# Side-chain edits to a helical minibinder against Lon protease

## The target surface

The binder covered a surface of Lon protease, from Pseudomonadota, formed by one face of a long helix and the loops and strands beside it. Aliphatic and aromatic side chains were interspersed there with charged ones. The direction of every change in binding, like every structure, came from computation and was not checked by experiment.

Target sequence: MNAERSERIEIPALPLRDVVVYPHMVIPLFVGREKSIRCLEAAMDQDKKVLMVAQKDATMDEPGVNDLFSVGTVASILQMLKLPDGTVKVLVEGIQRARITTLADNGEHFSAQAEYLASTSIDEQEQEVMIRTAVNQFDGYIKLNKKIRRKS

Starting binder, 67 residues: MSDKYFARLMEGHNRAVMYLKGEIEISKKTAREQVEFLEKLAKTKLSAAARRLVRFQLAFYRDIINN

Structure prediction before any mutation:
């Protein structure tokens, strides 16, 4: 008898340039890209769940489906606030890691078919993946030194 | 590594990134606390990637302390 993997979900996907979201982490995000704002709005209209997935290249302003990693974190939107400058501050809580099986761009935002990964704890292999991602993200920022402000 | 150490390492990463984007400020007190943690973490067994991230953060947070 195989373990059931009935946790296939369809969920709006939000590309992240440069921060890491993992289960149980509560983090504010500042989102300025129109596609990302529409993603958050779509999630708010459903169940307030969004799949956070890192970009392979943090400097890319308009990532396509092939520019995102294949594992991310499903997060709940706790608060969403539109700031005077048009950016959106969103407070999210990481819930569970998920593997993207299909990623599509529907013209408004990314939408993912995904499978939840087992366990709420983060094992050593999963930690290593997240650490390697963080190294790549930070290495990019160190090389810039004089960066231009960017929003998620 | 332990869940507590992992969480603090990732939170240190996110804080540094948000600061570099101009989204937050980091006090010298916060930077010193992170350096103390990173120095403790560096004495433990770490993967090559983890050691690299620790070194990146140490350089970053020490610069905040010194400016």
């Amino acid at each position: 008898m195989n373990a059931e993997r009935s946790e296939r979900i369809e969920i709006p996907a939000l590309p992240l340039r440069d921060v890491v979201v993992y289960p149980h982490m509560v983090i504010p995000l500042f989102v300025g890209r129109e596609k990302s704002i529409r993603c958050l709005e779509a999630a708010m209209d459903q169940d307030k769940k969004v799949l956070m997935v890192a970009q392979k290249d943090a400097t890319m302003d308009e990532p396509g489906v092939n520019d995102l990693f294949s594992v991310g974190t499903v997060a709940s939107i706790l608060q969403m606030l539109k700031l005077p400058d048009g950016t959106v501050k969103v407070l999210v809580e990481g819930i569970q890691r998920a593997r993207i099986t299909t990623l599509a761009d529907n013209g408004e935002h990314f939408s993912a078919q995904a499978e939840y990964l087992a366990s709420t704890s983060i094992d050593e292999q999963e930690q290593e993946v997240m650490i390697r991602t963080a190294v790549n993200q930070f290495d990019g920022y160190i090389k810039l030194n004089k960066k231009i402000r960017r929003k998620s | 590594m332990s869940d507590k150490y992992f969480a603090r390492l990732m939170e240190g990463h996110n804080r540094a990134v948000m600061y570099l984007k101009g989204e937050i400020e980091i006090s010298k007190k916060t930077a010193r606390e992170q350096v103390e943690f990173l120095e403790k973490l560096a004495k433990t067994k770490l993967s090559a990637a983890a050691r690299r991230l620790v070194r990146f953060q140490l350089a970053f947070y020490r610069d905040i302390i010194n400016n």

Binder helix 1 ran from the target's Tyr22 and Ile131 toward Asp18 and Tyr141, while helix 3 lay along the target helix. Each variant was made from the current lead, initially the starting design.

## Helix 1 and the patch around target Tyr22

Judged against the current lead, glutamine in place of Phe6, threonine in place of Ala7 and leucine in place of Lys21 conferred greatly diminished predicted binding. The variant could not be placed reliably on the target. Phe6 had rested against the target's Tyr22, Ile122, Gln127, Met130 and Ile131, a largely nonpolar patch that glutamine might suit poorly. Leucine also could not reproduce the salt bridge from Lys21 to target Asp18.

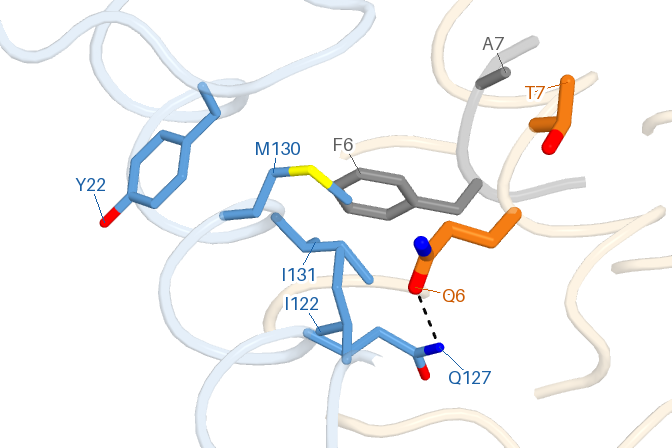
Glutamine at binder position 6 and threonine at 7 near target Tyr22 and Ile131, with old side chains gray, new ones orange and target residues blue. Throughout, dashed lines are the polar contacts of just the one model drawn; some don't hold up in repeat predictions, and the text doesn't count them.

Our model suggested that tryptophan in place of both Phe6 and Ala49, with glutamate in place of Leu53, severely hindered recognition. No dependable pose emerged. Leu53 had contacted the target's Ile131, Ala134 and Val135, where burying a carboxylate would probably be costly, although either bulky tryptophan could also have interfered.

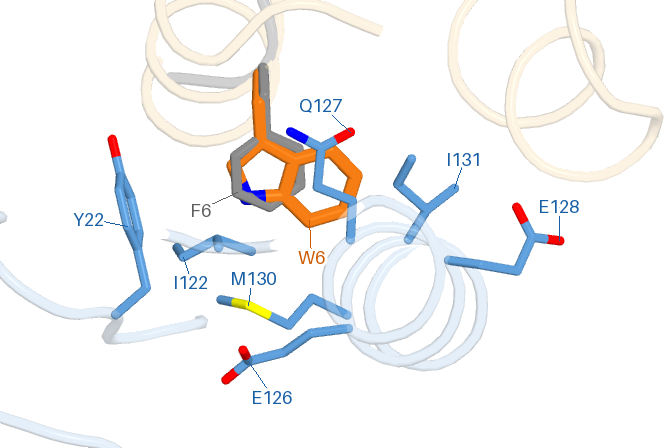
Tryptophan at binder position 6, overlaid on the earlier design's pose, near target Tyr22, Met130 and Ile131.

Applied to this binder, isoleucine in place of Met1, histidine in place of Ser2, arginine in place of Phe6 and aspartate in place of Glu23 were predicted to be highly detrimental. The binding mode was uncertain. Arginine brought charge to the position that had faced the nonpolar patch, and aspartate shortened a side chain that had reached target Phe30.

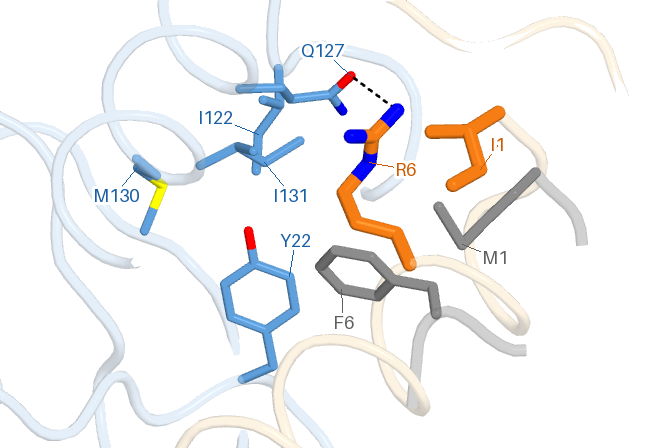
Arginine at binder position 6 and isoleucine at 1, with target Tyr22, Ile122 and Gln127.

Relative to the current lead, glutamine in place of Ser2, methionine in place of Phe6 and phenylalanine in place of Glu23 gave much weaker computed binding. Ser2 had only grazed target Gln127, and methionine kept position 6 nonpolar. Without a trustworthy pose, the loss had no clear structural explanation.

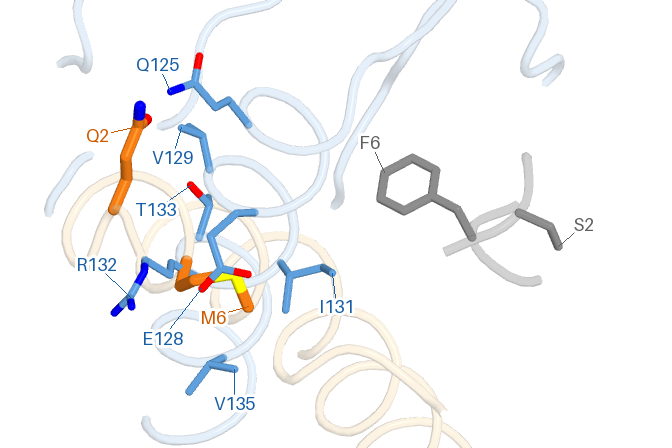
Methionine at binder position 6 and glutamine at 2, superposed on the earlier design's pose, with target Glu128, Ile131 and Arg132.

Modelling indicated that alanine in place of Ser2, glutamate in place of Met10, leucine in place of His13 and phenylalanine in place of Leu20 strongly impaired recognition. The placement was again unreliable. Glutamate put charge where Met10 had touched the target's Tyr22 and Ile131. Leucine could not supply the hydrogen bonds His13 had made to target Gln137 and the Asp18 backbone.

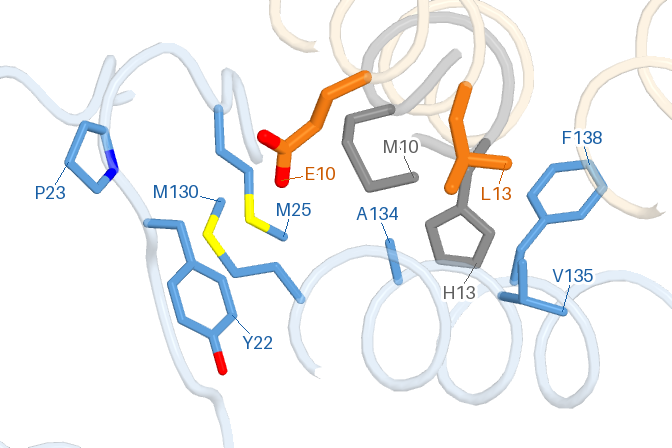
Leucine at binder position 13 and glutamate at 10, with target Tyr22, Ala134 and Phe138.

Methionine in place of both Phe6 and Leu20, with tryptophan in place of Leu9, was predicted to be very unfavorable for binding. Leu9 had scarcely reached target Ile131, and Leu20 had lain against target Tyr141. All the replacements were nonpolar, so shape may have mattered, but no credible pose was available to test this. The starting design remained the lead.

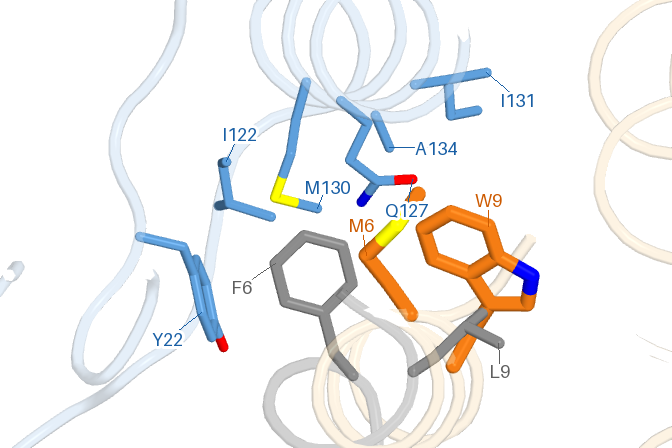
Methionine at binder position 6 and tryptophan at 9, near target Met130, Ile131 and Ala134.

## The surface around target Asp18 and Phe138

Judged against the current lead, threonine in place of Val17, valine in place of Ala49, leucine in place of Phe56 and tyrosine in place of Phe60 conferred essentially no change in predicted binding. Thr17 exchanged contact with target Tyr141 for Val19 and a hydrogen bond to the Asp18 backbone. Val49 reached the target's Glu128 and Ile131, Leu56 relinquished Asp139 and Ile142, and Tyr60 stayed on Phe138. Gains and losses may have cancelled, and the edits were not retained.

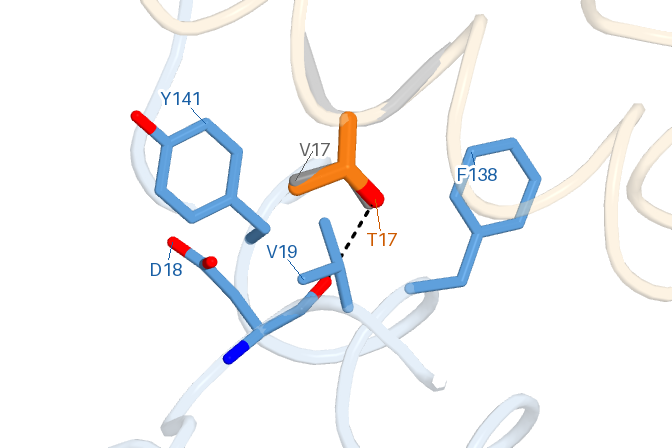
Threonine at binder position 17, with target Asp18, Val19 and Tyr141.

Our model suggested that methionine in place of Phe6, tyrosine in place of His13 and arginine in place of Lys21 greatly enhanced recognition. Tyr13 kept the hydrogen bond to the target's Asp18 backbone and lay against Asp18, Ala134, Gln137 and Phe138. Arg21 preserved the Asp18 salt bridge and added a hydrogen bond to target Tyr141, as its broad guanidinium group allows. Met6 lost target Ile122, so the benefit plausibly came from the other edits, though none was isolated. This variant became the lead, showing that methionine at 6 could be tolerated.

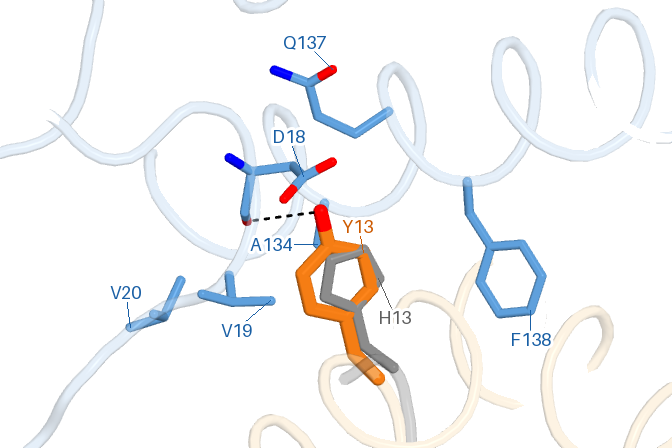
Tyrosine at binder position 13, with target Asp18, Ala134, Gln137 and Phe138.

Applied to this lead, leucine in place of Ala7, tyrosine in place of Leu9 and isoleucine in place of Leu20 were predicted to be highly detrimental. Leu7 left target Tyr22 for His24 and Met25, Tyr9 only brushed Met130, and Ile20 traded Asn145 for Gln137 and Phe138. The backbone hydrogen bond between binder Met1 and target Gln127 also disappeared, suggesting that helix 1 had shifted.

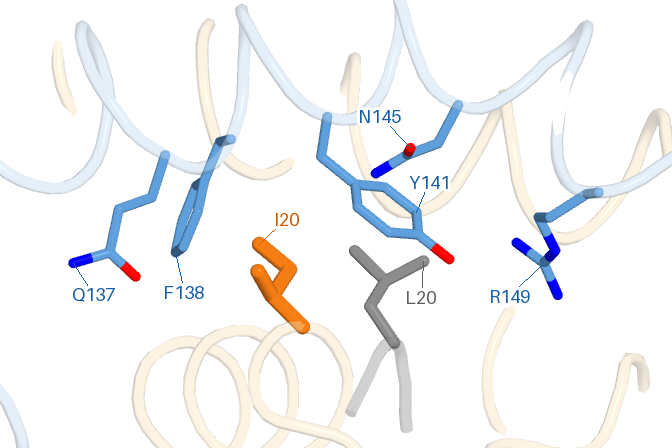
Isoleucine at binder position 20, with target Phe138, Tyr141 and Asn145.

Compared with the current lead, tryptophan in place of Asn14 and tyrosine in place of both Val17 and Phe60 gave diminished computed binding. Asn14 had hydrogen-bonded to the backbone of target Val20, whereas Trp14 bonded to that of Pro28 and reached Leu29. Tyr17 spread onto the target's Gln137 and Phe138, and Tyr60 left Phe138. The larger rings on helix 1 may have displaced it despite their new contacts.

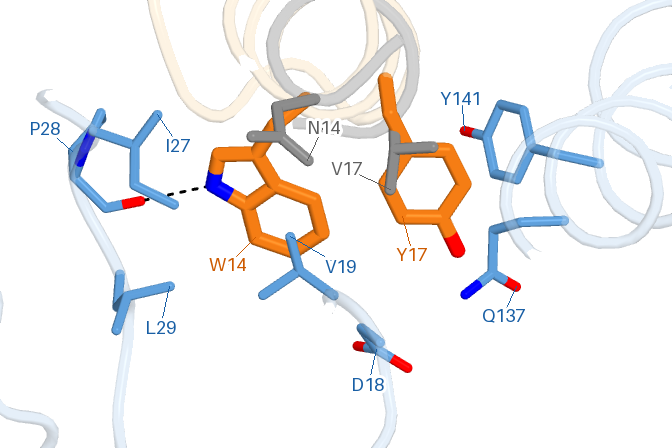
Tryptophan at binder position 14 and tyrosine at 17, with target Val19, Pro28 and Tyr141.

The calculations suggested that isoleucine in place of Val17, tyrosine in place of Leu20 and arginine in place of Phe56 enhanced recognition. Ile17 extended from target Tyr141 to Val19, and Tyr20 added Phe138 to its contacts with Tyr141 and Asn145. Arg56 remained against target Phe138 while forming a salt bridge with Asp139, an acid that phenylalanine had merely touched. Fuller packing and charge pairing could both have contributed, and all the edits were carried forward.

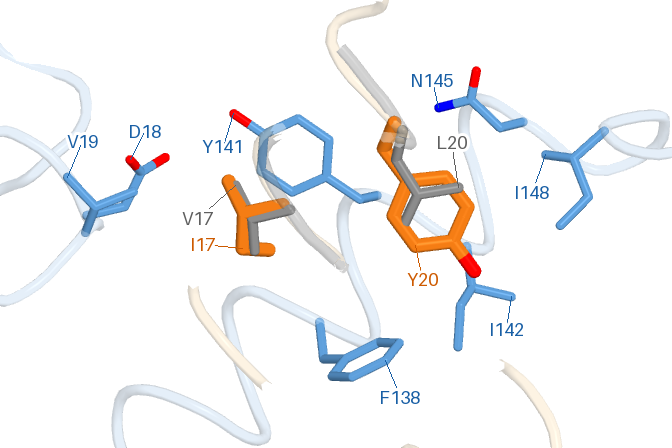
Tyrosine at binder position 20 and isoleucine at 17, with target Val19, Phe138 and Tyr141.

## Contacts along the target helix and adjoining loops

Asparagine in place of Tyr13, leucine in place of Ala50 and glutamate in place of Ile64 were predicted to be very harmful to binding. The shorter Asn13 touched the target's Ala134 and Phe138 but lost Gln137 and Asp18, including the backbone hydrogen bond. Leu50 still met target Ile131, and position 64 made no lasting contact, making position 13 the likeliest, though unproven, cause.

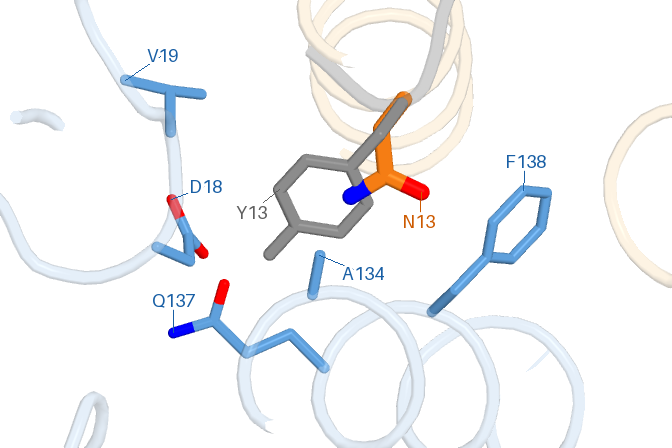
Asparagine at binder position 13, with target Asp18, Ala134 and Phe138.

Judged against the current lead, glutamate in place of Met6, leucine in place of Ala16 and valine in place of Asp63 conferred sharply diminished predicted binding. Glu6 hydrogen-bonded to the target's Tyr22 and Gln127 but abandoned Met130 and Ile131. Val63 forfeited a salt bridge with target Arg149, while Leu16 stayed on Phe138. The new hydrogen bonds apparently did not offset these losses.

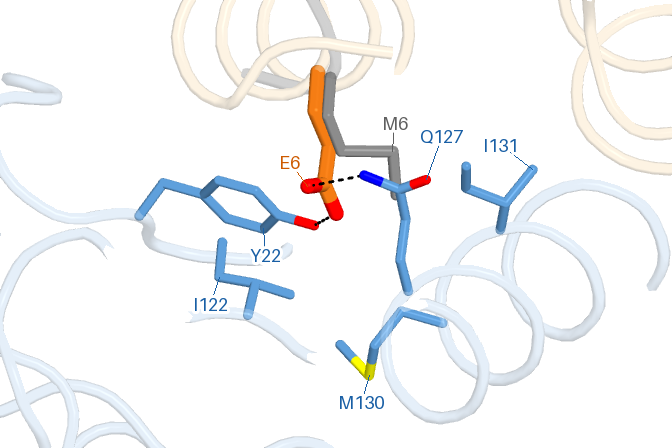
Glutamate at binder position 6, with target Tyr22, Gln127, Met130 and Ile131.

Our model suggested that alanine in place of Met6, arginine in place of Tyr13 and aspartate in place of Leu53 severely hindered recognition. Ala6 no longer held the target's Tyr22 patch, and Arg13 lacked the hydrogen bond to the Asp18 backbone. Asp53 kept only Val135 of the nonpolar target surface that leucine had covered. Any of these losses could have mattered.

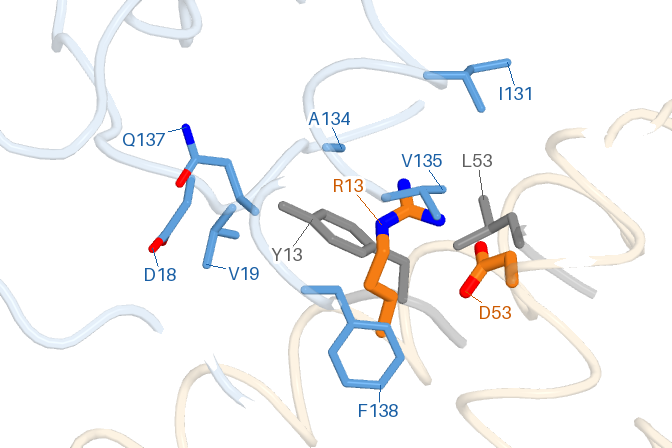
Arginine at binder position 13 and aspartate at 53, with target Asp18, Ile131, Val135 and Phe138.

Applied to this binder, serine in place of Asp3, phenylalanine in place of Met6, isoleucine in place of Ala7 and leucine in place of Arg52 were predicted to be beneficial. The restored Phe6 regained target Ile122, and Ile7 added Met25 and Ile122 while keeping Tyr22. Ser3 hydrogen-bonded to the target's Ile122 backbone, replacing a bond to Ser121, and Leu52 offered Val135 a nonpolar partner. Fuller coverage of hydrophobic surface probably helped, and this variant became the lead.

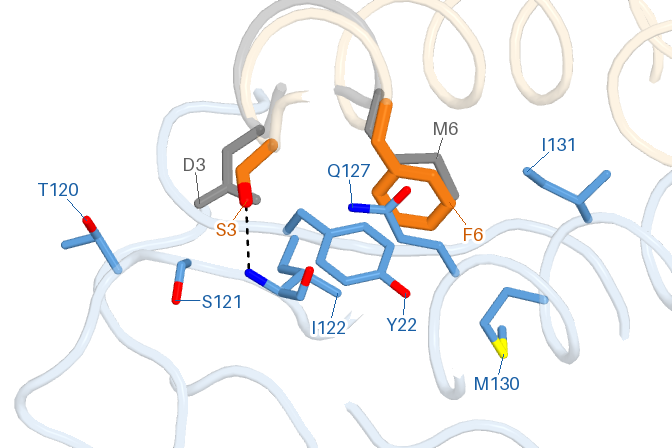
Phenylalanine at binder position 6 and serine at 3, with target Tyr22, Ser121, Ile122 and Ile131.

Against that lead, serine in place of Asn14, valine in place of Glu23 and methionine in place of Leu52 gave weaker computed binding. Ser14 preserved the hydrogen bond to the target's Val20 backbone but lost Val19 and Ile27, suggesting that asparagine's packing also counted. Val23 added target Pro28 to Phe30, and Met52 remained on Val135. The edits were discarded.

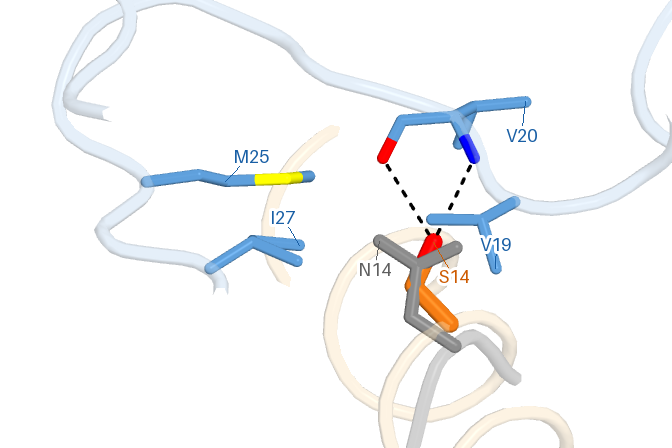
Serine at binder position 14, with target Val19, Val20 and Ile27.

## The resulting interface

The best design carried Ser3, Ile7, Tyr13, Ile17, Tyr20, Arg21, Leu52 and Arg56, with the original Phe6 restored. It had a confidently modelled interface and was predicted to bind far better than the starting design.

Final binder: MSSKYFIRLMEGYNRAIMYYRGEIEISKKTAREQVEFLEKLAKTKLSAAARLLVRRQLAFYRDIINN

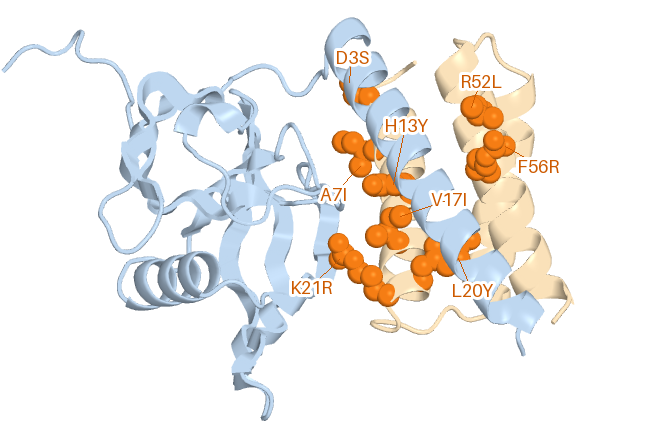
The final complex, with the target pale blue, the binder pale orange and side chains differing from the start as orange spheres.

Because edits were always combined, preferences at single positions remained inferences. The predictions favored phenylalanine or methionine at binder position 6, isoleucine at 7 and leucine at 53, covering the nonpolar target surface from Tyr22 and Ile122 to Ile131 and Val135. Centrally, they favored Tyr13 and Asn14, which combined packing with hydrogen bonds to the target backbone, and Ile17 and Tyr20 against target Tyr141. At the margins, binder Arg21, Arg56 and Asp63 complemented target Asp18, Asp139 and Arg149, respectively.

The predictions disfavored variants with polar, charged, very small or oversized residues at binder position 6, acids at 10 or 53, a residue at 13 that missed the target's Asp18 backbone, or a much larger or smaller one at 14.